# Nanobody substitutions against a DUF4426 domain-containing protein from Solimonas

Target sequence: MPMAVRGPRLLAAGLLLALAAACGRAPPPPASGLEVEGGSLSFSAVQGQPAPPPPQTLVVRVDKDKAKRIGTGPAVGETADWFTARIDGEPPELKLVVSITRTTLPPGDYRAQLEVATGDAQENLLQTRPIELNYRVLFRP

Starting nanobody, numbered sequentially along the chain: EVQLVESGGGLVQAGESLRLSCAASGSIGGINSMGWYRQPPGKQREGVAAITHYGEATYAESVKGRFAISKANAKNTVYLQMNSLRPEDTAVYYCKVEQYGWDYWGQGTQVTVSS

Predicted structure:
Amino acid sequence: MPMAVRGPRLLAAGLLLALAAACGRAPPPPASGLEVEGGSLSFSAVQGQPAPPPPQTLVVRVDKDKAKRIGTGPAVGETADWFTARIDGEPPELKLVVSITRTTLPPGDYRAQLEVATGDAQENLLQTRPIELNYRVLFRP
Amino acid sequence: EVQLVESGGGLVQAGESLRLSCAASGSIGGINSMGWYRQPPGKQREGVAAITHYGEATYAESVKGRFAISKANAKNTVYLQMNSLRPEDTAVYYCKVEQYGWDYWGQGTQVTVSS
């Protein structure tokens, strides 16, 4: 039907303008300047298993007009040696990626705290958000 | 901001040992790794050794088997044990801390190894 091609072009033109307008509008920045969706992650492993559990992620949102750097690391006083973390992606929406680095701990429940942090251009710390990590190590069957 | 205090440098003869230390204080949250770089006379600064907060150590090839990096978790302190020193190990040694993904440097300590 030749007229169907012509009709979808008119609708497609209007749709493209609507999609372009929607795609051109960035999500509003977080009011606080830094938000992390969720406050905790939980992992488990069997003691000594050869592969660590899969990495897990939390969504991080940042106001790029207020913060010139964003990063992550263990909280003050944190001595746990079983996790690592990184920030992936670009403002305003990034991912905190957390990985378990050892499965050889004695069976039990372990807790640790890391932070997501923002900084200004002068390397001053602006905000931090704590993230609780829970890690259960199970007995080998 | 993190503050770094280095110690342990000095003058030794070839074959002797030295132990460097670097203590972090002040704003100590978010420290992901600590390590050592060195700048030999007339050369660019080069990596020597680093250790992550979870204990993974890495070394430059030129120092493997002779140098050992370690950390004292409760003290936010890193050590570099330097054994079998050679004149080519002569350099200013700098502590480096990676905090939240950002690098901070110590003032440096001189190590001089004479024949």

All structures and effects on binding described here are computational predictions, not measurements.

## Round 1: Y100D

The CDR3 substitution Y100D was predicted to diminish binding sharply. In the parent, the binder's Y100 lay against target residues G71, T72, A117 and L125 and hydrogen-bonded to E115. With aspartate, the nanobody could not be placed reliably. Removing the ring and putting a negative charge near the target's E115 were both plausible costs.

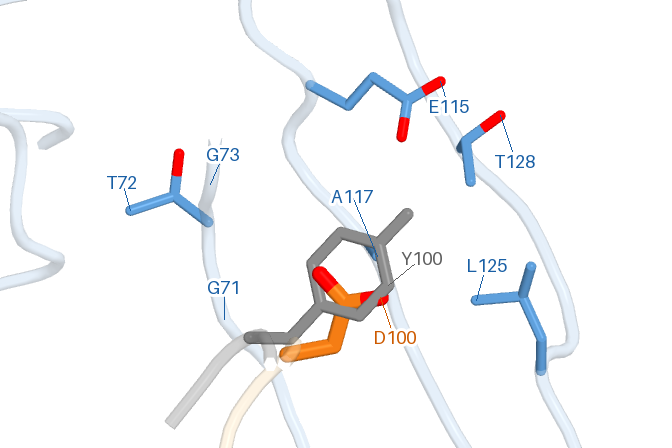
Y100D laid onto the parent's pose near target G71, T72, E115, A117 and L125, with the old side chain gray, the new one orange and target residues blue. Each close-up shows one of several predicted models, with close polar atoms joined by dashes; the discussion ignores those that don't recur across predictions.

## Round 2: Y100T

Y100T scored far below the parent. Threonine still touched the target's G71 and T72 but no longer reached A117, L125 or E115. The pose shifted: binder H53 left target F83, and binder N73 gained a hydrogen bond to the backbone of target T79. A short side chain apparently could not span this surface, even without a charge.

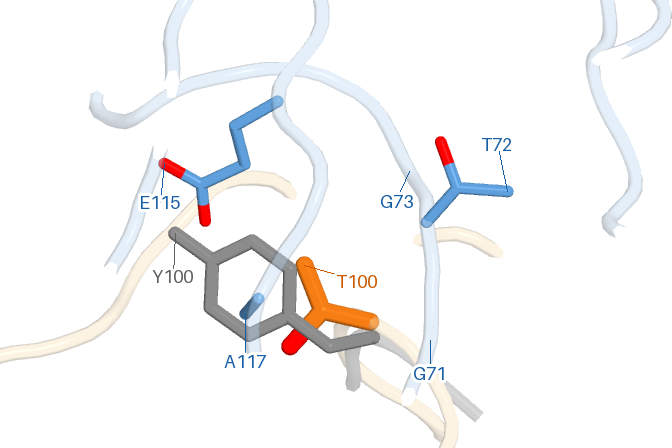
Y100T near target G71, T72, E115 and A117, with the parent laid onto the new pose.

## Round 3: G29L

In CDR1, G29L was expected to reduce affinity. Glycine had grazed the target's P74, A75, V76 and E115, whereas leucine brushed only V76. The binder shifted, and its G30, N32 and H53 lost hydrogen bonds to the backbone of target P74, T72 and F83, respectively. New CDR2 contacts with target T79 and A80 did not compensate. Leucine was probably too bulky for the loop to stay seated.

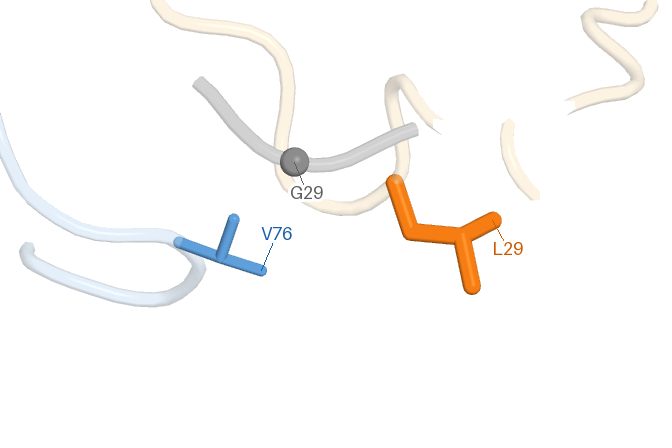
G29L beside target V76, with the parent laid onto the new pose.

## Round 4: N32I and Y100W

Together, N32I in CDR1 and Y100W were predicted to weaken binding greatly. Tryptophan retained the tyrosine's contacts, including a hydrogen bond to target E115. Isoleucine, with no polar side-chain group, lost the hydrogen bond that N32 had made to the backbone of target T72. That loss offered one explanation, but the larger ring could also have contributed.

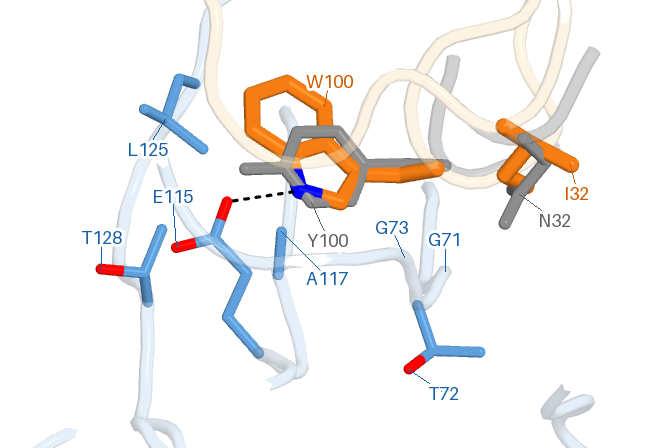
Y100W and N32I with target G71, T72, G73, E115, A117 and L125.

## Round 5: G29S and Y104R

The variant carrying G29S and the CDR3 substitution Y104R scored above the parent and replaced it. Serine settled against the target's V76, which glycine had only skimmed. Arginine lay along target E123 and hydrogen-bonded to its backbone, where tyrosine had made only slight contact. A small polar residue in the tight spot and a positive one beside a glutamate both made chemical sense, though their contributions could not be separated.

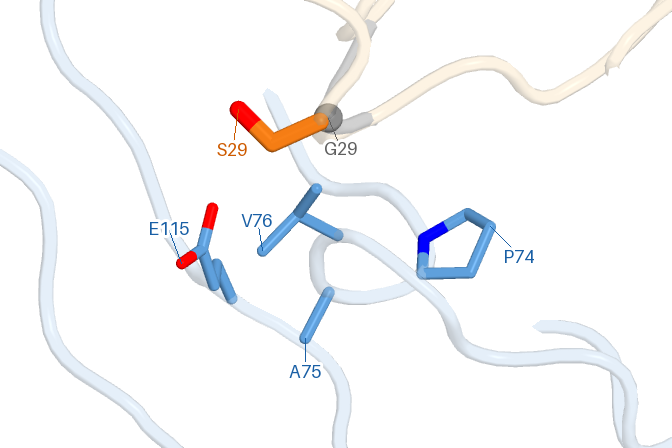
G29S beside target P74, A75, V76 and E115.

## Round 6: G30A and G101Y

Combining G30A in CDR1 with G101Y in CDR3 was expected to reduce affinity substantially. Alanine kept the backbone hydrogen bond to target P74 and added contact with G73. Tyrosine, replacing a glycine that had grazed target T72, rested on R6 and T72 and hydrogen-bonded to the backbone of A85. However, the binder's Y100 lost a backbone hydrogen bond that it made with target T72 in the parent. Glycines permit unusual backbone angles, so replacing them may have strained the loops despite the added contacts.

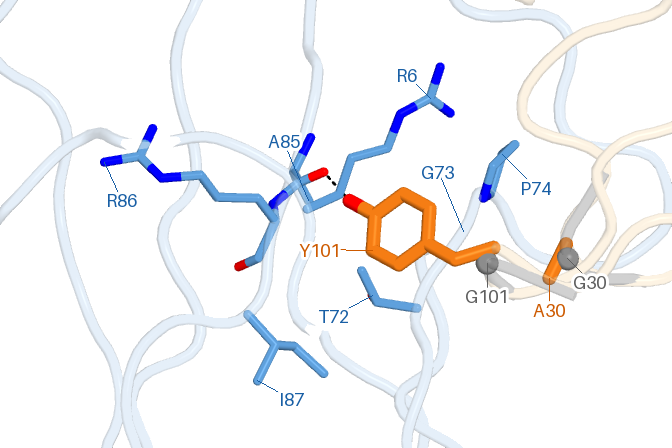
G101Y and G30A among target R6, T72, G73, P74 and A85.

## Round 7: I31A and Y100L

I31A in CDR1, paired with Y100L, scored far below the parent. No dependable pose emerged. The binder's I31 had only brushed target P74, while Y100 had supplied broad packing and hydrogen bonds to target T72 and E115. Losing tyrosine was the likelier cause, although I31 might have supported its own loop.

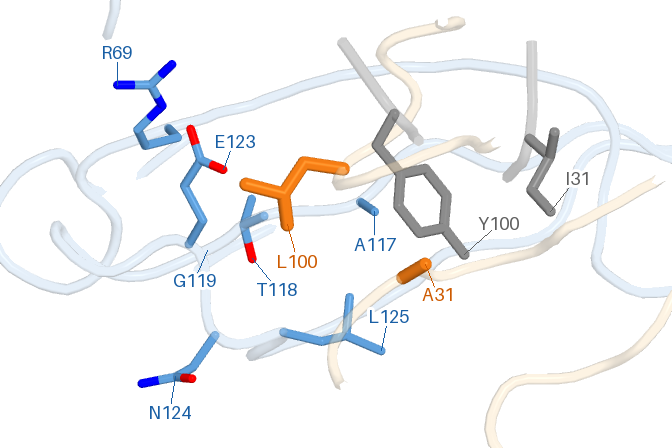
Y100L and I31A, shown with target R69, A117, T118, G119, E123 and L125.

## Round 8: S27R and T58S

S27R in CDR1 and T58S in CDR2 were together predicted to boost binding, and both were carried forward. Serine at position 27 had made no lasting contact, but arginine reached the target's L125, which its long aliphatic stem could suit. Position 58 stayed clear of the target before and after. The new contact pointed toward R27, without isolating its effect.

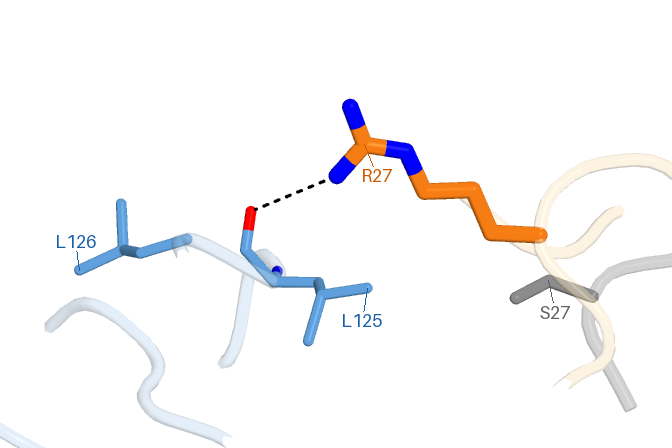
S27R beside target L125 and L126.

## Round 9: S29Y and R104Y

S29Y with R104Y was predicted to weaken binding markedly. In this parent, binder S29 hydrogen-bonded to target E115. Tyrosine traded that for contact with L125 and a backbone hydrogen bond with V76. Meanwhile, binder E1 and R27 lost their contacts with target L125, and binder I28 lost its contact with V76. Y104 kept the hydrogen bond to the backbone of target E123, though without arginine's charge. As in round 3, bulk at position 29 seemed to disturb its neighbors.

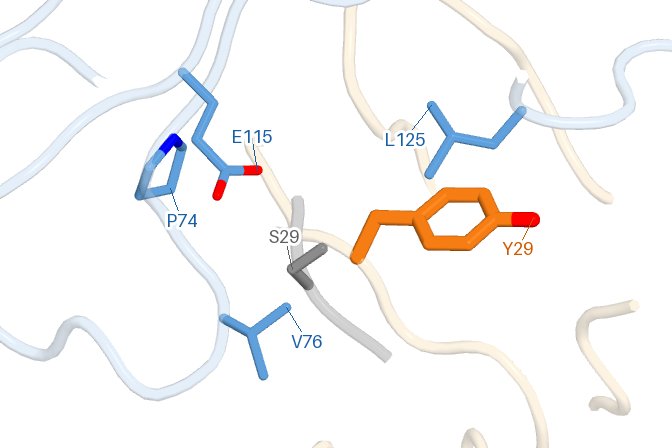
S29Y among target P74, V76, E115 and L125.

## Round 10: N32P and Y100P

The double substitution N32P and Y100P scored well below the parent. The predicted pose was too uncertain to interpret. Proline restricts the backbone and cannot donate a hydrogen bond, so it was unlikely to reproduce either N32's bond to target T72 or Y100's bond to target E115.

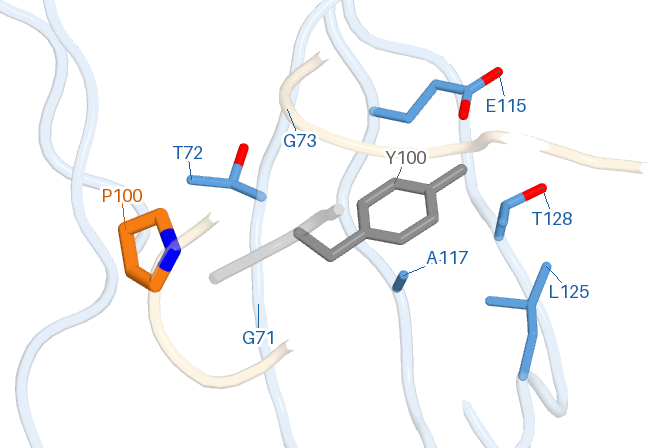
Y100P laid onto the parent's pose near target G71, T72, E115, A117 and L125.

## Round 11: E56K

E56K in CDR2 was expected to enhance affinity, and this variant became the parent. Neither glutamate nor lysine made steady contact with the target, so contacts did not explain the gain. One possibility was a longer-range charge effect, since CDR2 faced a target loop containing the acidic E78 and D81.

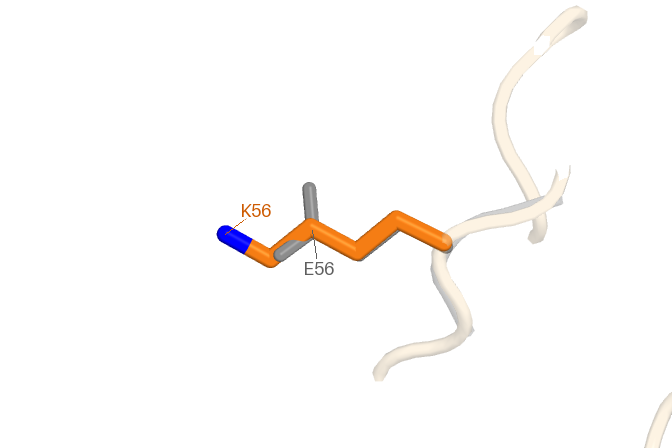
E56K, with no target residue close enough to be drawn.

## Round 12: S29G and Y100N

S29G and Y100N together were predicted to diminish binding severely. Glycine gave up serine's hydrogen bond to target E115. Asparagine kept position 100's own bond to E115 and added one to the backbone of G73, but lost contact with T72 and L125. Binder W102 also came away from target I70 and A117, and binder H53 from E78. A new salt bridge between binder R27 and target E115 did not rescue the variant, suggesting that polar contacts could not replace the lost packing.

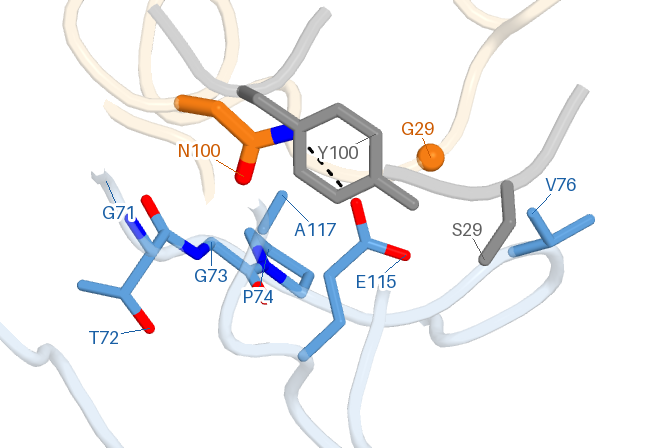
Y100N and S29G with target G71, T72, G73, P74, V76, E115 and A117.

## Round 13: N32Y and D103E

Pairing N32Y with D103E in CDR3 was expected to reduce affinity greatly. Y32 lost the hydrogen bond to target T72 and found no stable partner, while position 103 still only grazed target E123. The pose moved, separating binder I28 from target V76 and binder Y100 from G73. Binder H53 switched its hydrogen bond from the backbone of target E78 to that of A80. N32Y looked the more disruptive substitution, though it was not tested alone.

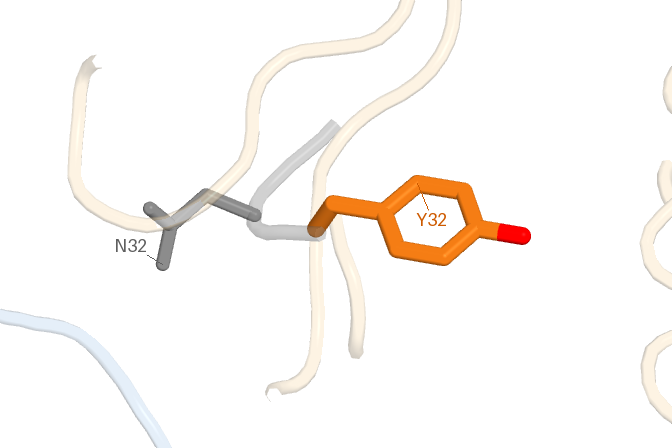
N32Y with the parent laid onto the new pose and no target residue near enough to draw.

## Round 14: Y54L

Y54L in CDR2 scored below the parent. Tyrosine had rested on the target's T79 and D81, but leucine kept only D81. Binder H53 also lost its packing against target E78, and binder Y100 against G73. The broad ring probably covered this polar loop better than a shorter, purely hydrophobic side chain.

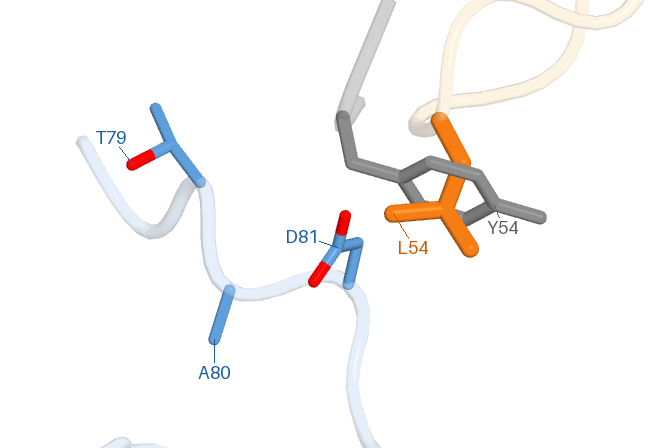
Y54L beside target T79, A80 and D81.

## Round 15: Y100L

On its own, Y100L was predicted to weaken binding considerably. Leucine touched target G71, T72, E115 and A117, but lost G73, L125 and the hydrogen bonds to T72 and E115. Binder W102 also lost contact with target A117. Hydrophobicity alone seemed insufficient here, and this substitution could have accounted for much of the decline in round 7.

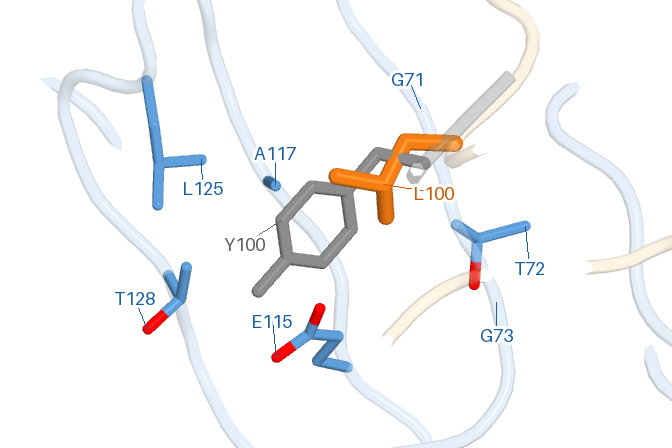
Y100L among target G71, T72, G73, E115, A117 and L125.

## The resulting design

The best design came from round 11 and carried S27R, G29S, E56K, T58S and Y104R. It scored far above the starting nanobody, with a confidently predicted interface.

Final sequence: EVQLVESGGGLVQAGESLRLSCAASGRISGINSMGWYRQPPGKQREGVAAITHYGKASYAESVKGRFAISKANAKNTVYLQMNSLRPEDTAVYYCKVEQYGWDRWGQGTQVTVSS

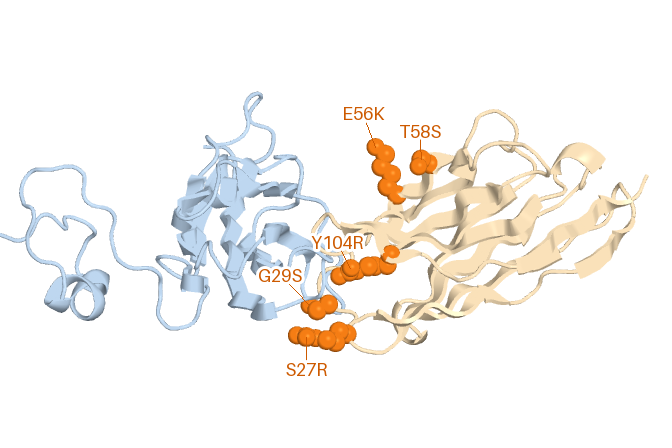
The final complex, with the target pale blue, the binder pale orange and side chains that differ from the start as orange spheres.

## What this target wants from a binder

The predictions favored an aromatic core in CDR3. Binder Y100 covered target G71, T72, G73, A117 and L125 while hydrogen-bonding to E115 and the T72 backbone, and every variant replacing it scored far lower. Binder W102, never substituted, covered target R69, I70, A117 to G119, E123 and L125.

In CDR1, the favored arrangement had a small polar S29 bonding to target E115, G30 bonding to the P74 backbone and N32 to the T72 backbone. Binder I28 rested on target V76. In CDR2, the rings of H53 and Y54 lay against target P74, E78, T79 and D81.

Predicted gains came from variants adding positive residues around this core: R27 at target L125, R104 at target E123 and K56 without direct contact. Only K56 was tested alone.

The predictions argued against smaller or non-aromatic residues at binder position 100, bulk at 29 and leucine at 54. Replacing N32, or G30 and G101 together, also looked unfavorable, though that evidence came only from paired substitutions.